# A minibinder against EspC

The target was the excreted virulence factor EspC (type VII ESX, diderm) from Streptosporangiaceae.

Target sequence: MVGRELEIDQVSLTGAVLRMREPVDLFGQHADALLQAVAGGERSAWGIGVIGMAMDQVNERLSQACGHLHSNLCEIGTSIQAMADQAHAAELADVAAIRAVGQNLDPPTRWRSV

Starting binder: MKQIKILKKLVEELKEDVEKAKKNLKELYKEKLISKEQFEKILSKIEENFEMIEQLEKALEELEEEIEKQ

In silico complex, binder last:
Amino acid sequence: MVGRELEIDQVSLTGAVLRMREPVDLFGQHADALLQAVAGGERSAWGIGVIGMAMDQVNERLSQACGHLHSNLCEIGTSIQAMADQAHAAELADVAAIRAVGQNLDPPTRWRSV
Amino acid sequence: MKQIKILKKLVEELKEDVEKAKKNLKELYKEKLISKEQFEKILSKIEENFEMIEQLEKALEELEEEIEKQ
Repeated sequence: MVGRELEIDQVSLTGAVLRMREPVDLFGQHADALLQAVAGGERSAWGIGVIGMAMDQVNERLSQACGHLHSNLCEIGTSIQAMADQAHAAELADVAAIRAVGQNLDPPTRWRSV
Repeated sequence: MKQIKILKKLVEELKEDVEKAKKNLKELYKEKLISKEQFEKILSKIEENFEMIEQLEKALEELEEEIEKQ
């Protein structure tokens, strides 16, 4: 009984982590594409002259914003990973507490042959 | 310019992804799969991404306006 509830809770926690990581991973892919498009549009791609000078100014703002976006995405990923780690640690602590109280439920191997 | 329209499309995809992350986060909280503290922490980061996306949108609009002035 107890082991089954723990497995159900771990599946639910694993699913929750995956549901949070999915949009973050897509965001990272799309952010990478944007950063590549901005970098591939270096000054030579945007032209030379007055338009090129205006493009350089805006491109610098785009690059700075993309840099902040990338940094923030890494922080979000770290927070989601911490959430996964905390959920896993809580699961392990629940198992350890159950073993401390009595016999958890590696039933085939836990019995001391008493 | 075609390249600007491509960049605007990419930024729109970022916005859609952040909206989905926010929606999924709210669903996890409603399902009680994450704590209120976890929810608020991650939500704050998602809102920061919305602000950065708005900055990207504004930068692209300014670029488009500057090209039209030329």

All structures and outcomes here were predicted by computer, and none was tested experimentally.

## The centre and ends of the helices

The first step put tyrosine in place of Val18, leucine in place of Ile42 and aspartate in place of Asn49. On the target, Val18 had touched Phe27, Ile42 had grazed Met20, Ser79 and Met83, and Asn49 had met Leu69 and hydrogen-bonded to Asn72. The prediction: better binding, making this the working design. Tyr18 additionally reached target Leu69 and Leu73 and bonded to the Leu69 backbone, Leu42 settled against target Ile76, and Asp49 kept its predecessor's hydrogen bond. Fuller coverage of this nonpolar surface probably helped, though no single mutation could be credited.

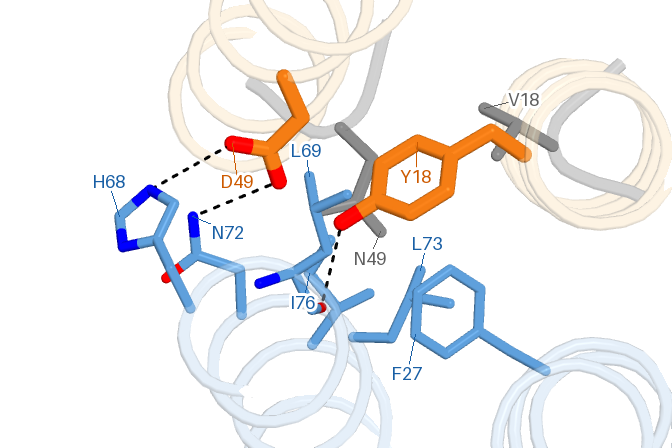
Aspartate in place of Asn49 and tyrosine in place of Val18 near target Phe27, Leu69 and Asn72, with old side chains gray, new ones orange and target residues blue. Dashes in these pictures mark polar contacts in a single prediction; the description keeps to bonds found in a majority of the models.

Next came asparagine in place of both Gln3, which touched target Trp46 and bonded to the Ala37 backbone, and Gln55, which brushed target Arg61. Predicted binding went down. Asn3 kept only the tryptophan contact and Asn55 had no lasting partner, suggesting that the shorter amides lacked reach.

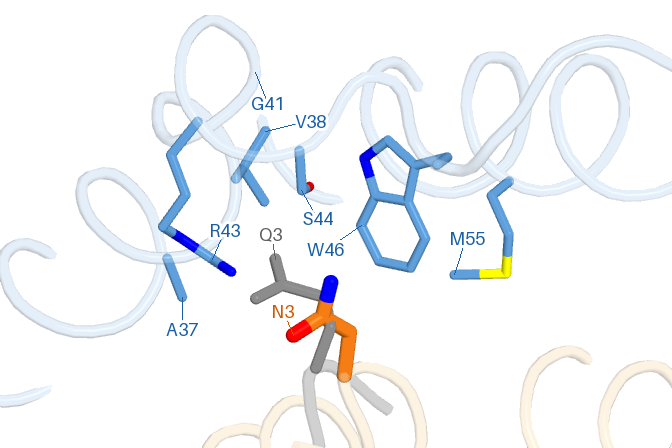
Asparagine in place of Gln3, near target Ala37 and Trp46.

The third step tried serine in place of Leu14, tyrosine in place of Ala59 and methionine in place of Glu66. Leu14 had nestled against target Phe27, His30 and Ala31, while the others made only glancing contacts. The modelled hold was far weaker, and the binder could not be placed reliably. A small polar serine may have left that patch uncovered.

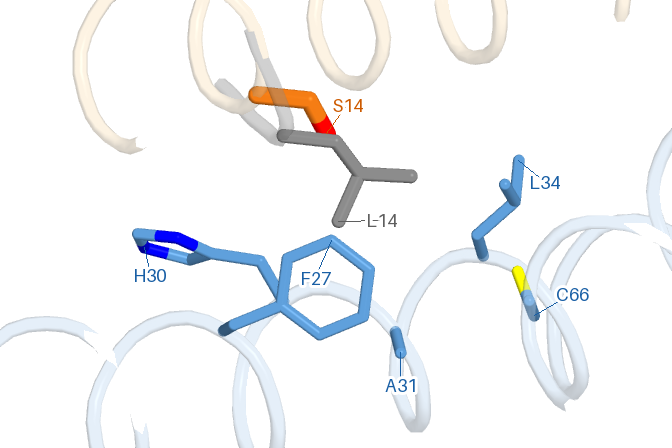
Serine in place of Leu14, overlaid on the earlier pose beside target Phe27, His30 and Ala31.

Isoleucine in place of Leu10 came with glutamine in place of Glu31 and glutamate in place of Leu60. On the target, Leu10 had covered Ala33 and Leu34, Glu31 had formed a salt bridge with Arg19, and Leu60 had touched Val58. Versus the working design, the variant was predicted to bind far worse. Ile10 kept its partners and added target His30, but Gln31 only skimmed the arginine and Glu60 found no steady contact. Losing both a charge pair and a nonpolar contact was a plausible cause.

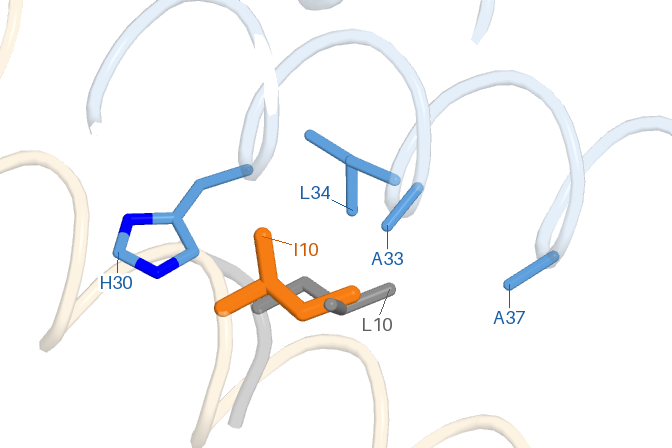
Isoleucine in place of Leu10, near target His30, Ala33 and Leu34.

## Around target Pro23, Phe27 and His30

The fifth step put glutamate in place of Asp17, leucine in place of Ile34 and tyrosine in place of Ile46. Asp17 had lain against target Leu26 and Phe27, bonding to His30 and the Phe27 backbone; the isoleucines had touched target Met83 and Ile76, respectively. These mutations greatly decreased the computed affinity and left the binding arrangement uncertain. The longer acid may have spoiled the hydrogen-bond geometry, or the tyrosine may have crowded the interface.

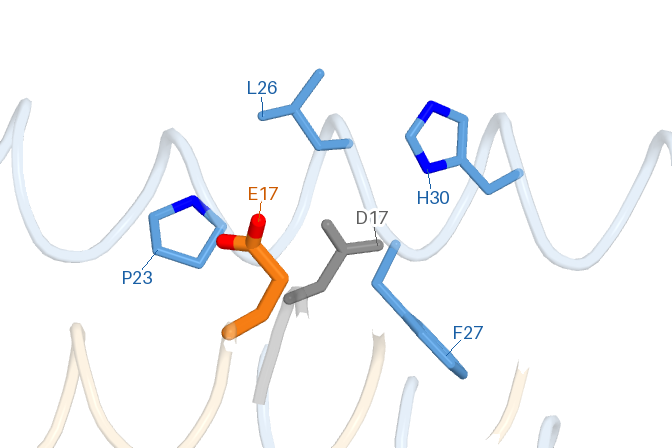
Glutamate in place of Asp17, near target Leu26, Phe27 and His30.

Arginine in place of the same Asp17 followed, with phenylalanine in place of Leu42 and leucine in place of Met52. Leu42 had touched target Ile76, and Met52 target Ala65, His68 and Leu69. The prediction: far worse binding. No dependable complex emerged, but a long cation would be an unlikely substitute for a short hydrogen-bonding acid.

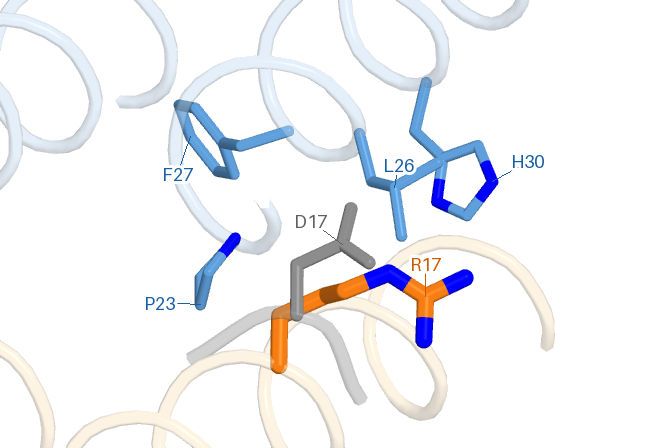
Arginine in place of Asp17, near target Leu26, Phe27 and His30.

The seventh step put histidine in place of Lys20, which rested on target Pro23, and asparagine in place of Leu25, which grazed target Met20. Expected binding fell steeply, and the binder's position became unclear. The modest original contacts did not explain so large a loss.

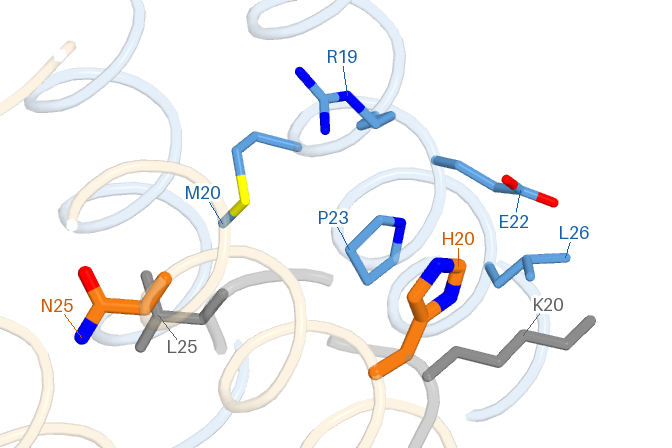
Histidine in place of Lys20 and asparagine in place of Leu25, near target Met20 and Pro23.

Then came threonine in place of Leu14, alanine in place of Ile34 and lysine in place of Leu42, which had covered the target's Phe27 patch, Met83 and Ile76, respectively. The variant's predicted hold was much weaker. Its contacts could not be trusted, but shrinking two nonpolar side chains and charging a third probably undermined the packing.

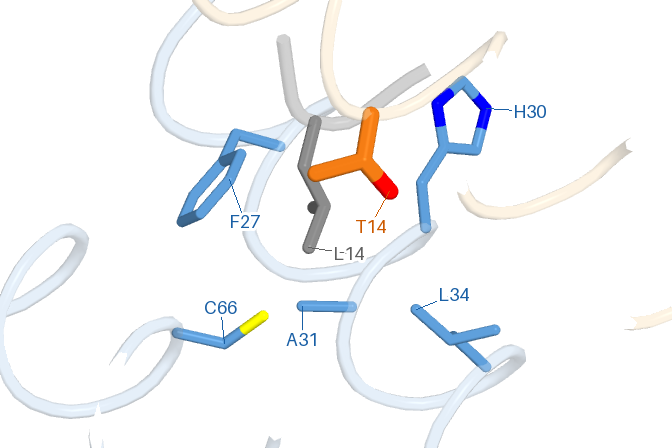
Threonine in place of Leu14, near target Phe27, His30 and Ala31.

The ninth step tried threonine in place of Glu13, which leaned on target His30, and aspartate in place of Glu31, which paired with target Arg19. Against the working design, this variant bound worse in the model. Both interactions survived, so the contacts offered no clear reason.

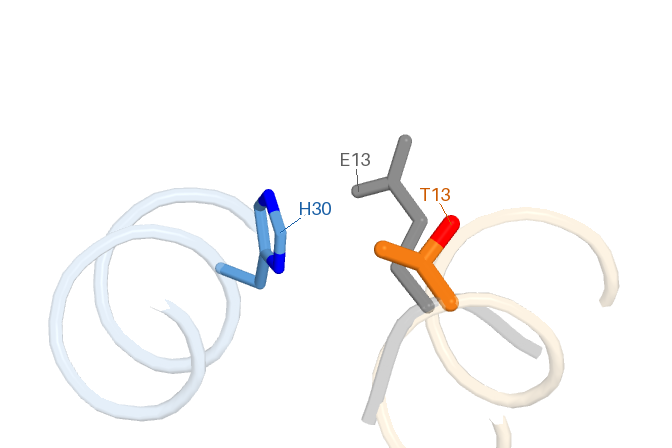
Threonine in place of Glu13, beside target His30.

## The central patch and its flanks

Isoleucine in place of Tyr18 was paired with valine in place of Lys45. The tyrosine had spanned target Phe27, Leu69 and Leu73, and the lysine had formed a salt bridge with target Glu75. Introducing the pair decreased the predicted affinity. Ile18 reached only target Phe27, with no backbone hydrogen bond, while Val45 traded the salt bridge for contact with target Asn72 and Ile76. Either loss could have mattered.

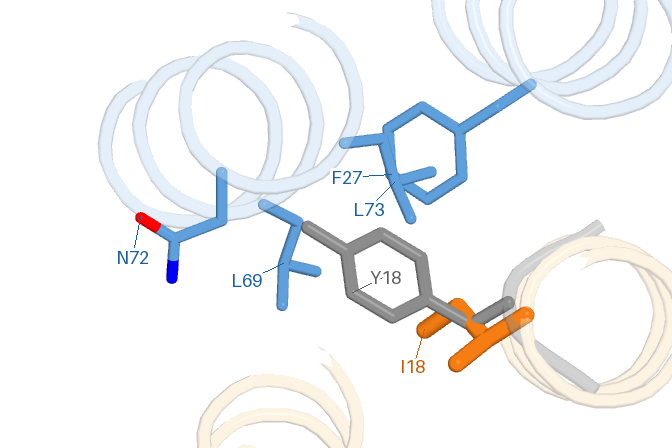
Isoleucine in place of Tyr18, near target Phe27, Leu69 and Leu73.

The eleventh step put methionine in place of Leu7, which touched target Leu62, and isoleucine in place of Leu33, a loop residue that skimmed target Ser12, Leu13, Ala16 and Arg19. The computed verdict: better binding, and both mutations entered the working design. Met7 lay against target Leu34 and Met55, and Ile33 sat more firmly on target Ser12 and Leu13. Since both positions stayed nonpolar, the gain probably came from shape, whether methionine's flexibility or isoleucine's branching.

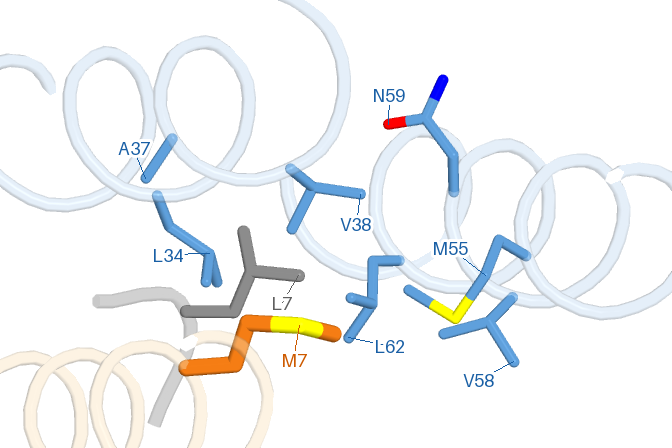
Methionine in place of Leu7, near target Leu34, Met55 and Leu62.

Next were methionine in place of Leu14, on the target's Phe27 patch, and valine in place of Leu28, which covered target Ala16, Arg19 and Met20. Modelled binding went down. Met14 kept the leucine's contacts and added target Leu34, but Val28 retained only target Ala16. The valine's shorter reach may have outweighed any benefit.

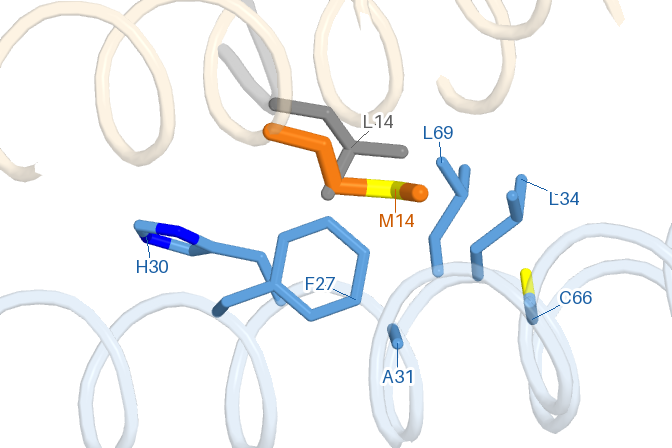
Methionine in place of Leu14, near target Phe27, His30 and Leu34.

The thirteenth step changed those same contact residues, with valine in place of Leu14 and asparagine in place of Leu28, and added phenylalanine in place of Leu25, at the edge of target Met20. The expected hold was far weaker, with no trustworthy placement on the target. Shortening one well-packed leucine and making another polar probably cost nonpolar contact, and the new ring may also have fitted poorly.

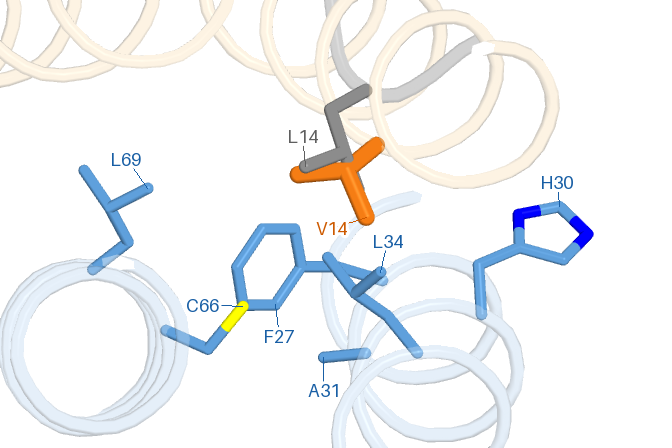
Valine in place of Leu14, near target Phe27, His30 and Ala31.

## Polar contacts along the helices

Tyrosine in place of Gln3 came with tryptophan in place of Lys20. Gln3 had bonded to the backbone of target Ala37, while Lys20 had touched target Pro23 and formed a salt bridge with Glu22. Relative to the working design, predicted binding was far worse. The complex was too uncertain to interpret, although bulky rings and a lost charge pair were possible causes.

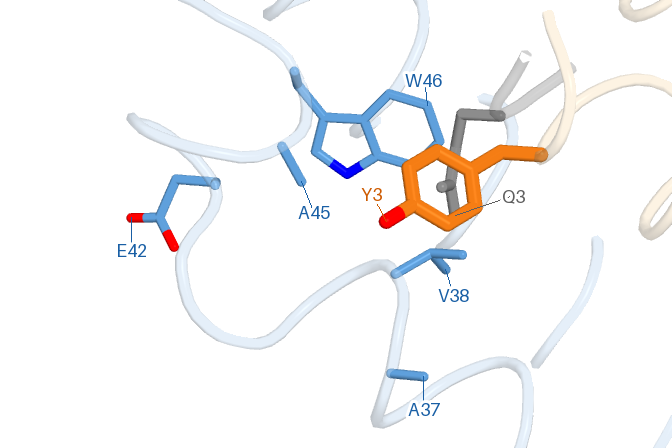
Tyrosine in place of Gln3, near target Ala37 and Trp46.

The fifteenth step put tyrosine in place of Asp17 and valine in place of both Leu28 and Ile53. On the target, Asp17 had bonded to Phe27 and His30, Leu28 had covered the Ala16 patch, and Ile53 had touched Leu69. The mutations sharply decreased the computed affinity, and no convincing arrangement was found. Loss of the aspartate's hydrogen bonds was again a suspect, alongside reduced packing.

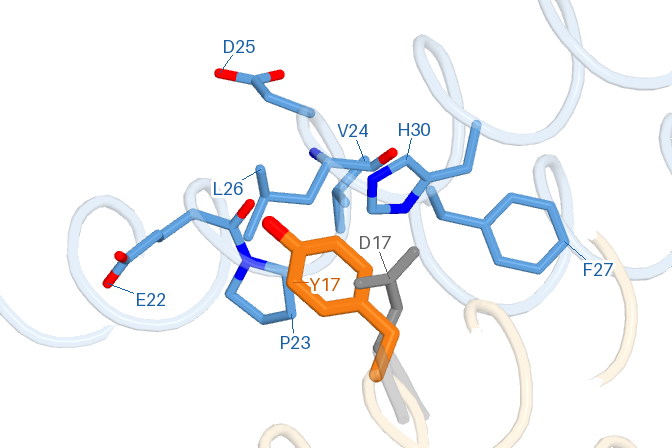
Tyrosine in place of Asp17, overlaid on the earlier pose near target Leu26, Phe27 and His30.

Leucine in place of Gln3, valine in place of Leu25 and threonine in place of Ile33 followed. The old residues had, respectively, bonded to target Ala37, brushed target Met20 and covered target Ser12 and Leu13. The prediction: about the same binding, so the working design stood. Leu3 rested on target Ala37 and Trp46, Val25 grazed target Ile76, and Thr33 kept both partners. New packing may have offset the lost hydrogen bond and a lost salt bridge between binder Glu27 and target Arg19.

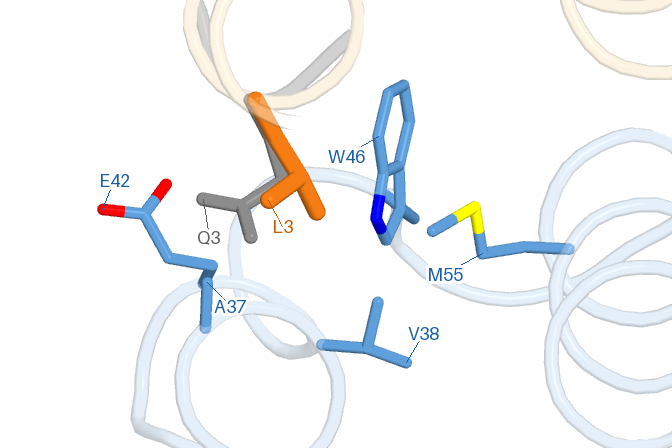
Leucine in place of Gln3, near target Ala37 and Trp46.

The seventeenth step put valine in place of Asn24, which bonded to the backbone of target Arg19, and arginine in place of Lys45, the partner of target Glu75. Predicted binding went up, and both mutations were kept. Val24 lay against target Arg19 and Met20. Arg45 preserved the salt bridge and added hydrogen bonds to target Ser79, the Glu75 backbone and, through its own backbone, target Asn72. Valine's nonpolar surface, arginine's several hydrogen-bond donors, or both may have helped.

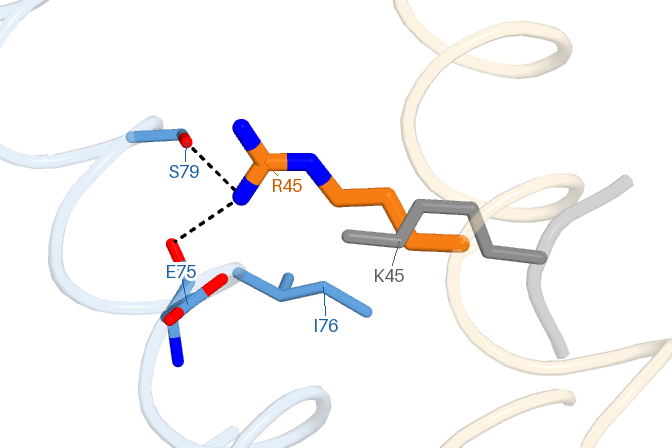
Arginine in place of Lys45 near target Glu75, Ile76 and Ser79, with the old binder overlaid on the new pose.

## The interface as a whole

That last step gave the best design, predicted to bind far better than the start. It carried Met7, Tyr18, Val24, Ile33, Leu42, Arg45 and Asp49.

Final binder: MKQIKIMKKLVEELKEDYEKAKKVLKELYKEKIISKEQFEKLLSRIEEDFEMIEQLEKALEELEEEIEKQ

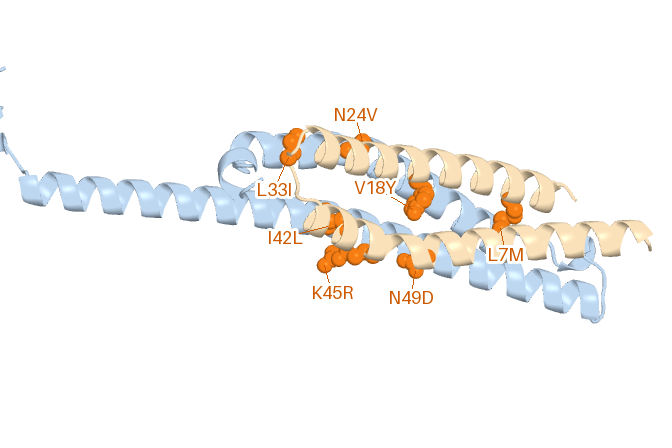
The final complex, with the target pale blue, the binder pale orange and side chains that differ from the start as orange spheres.

Because mutations always came in groups, each positional preference remained an inference. The predictions favored a nonpolar face along both binder helices: leucine at 14 against target Phe27, tyrosine at 18 reaching target Leu69, and leucines at 28 and 42 against target Ala16 and Ile76. Methionine at 7, valine at 24 and isoleucine at 33 extended that face. Beside it, they favored aspartate at 17 for target His30 and the Phe27 backbone, glutamate at 31 for target Arg19, arginine at 45 for target Glu75 and Ser79, and a hydrogen-bond partner at 49 for target Asn72.

They disfavored variants that replaced binder Asp17, put smaller or polar residues at 14 or 28, placed rings at 20, or brought charge into the nonpolar contacts at 42 and 60.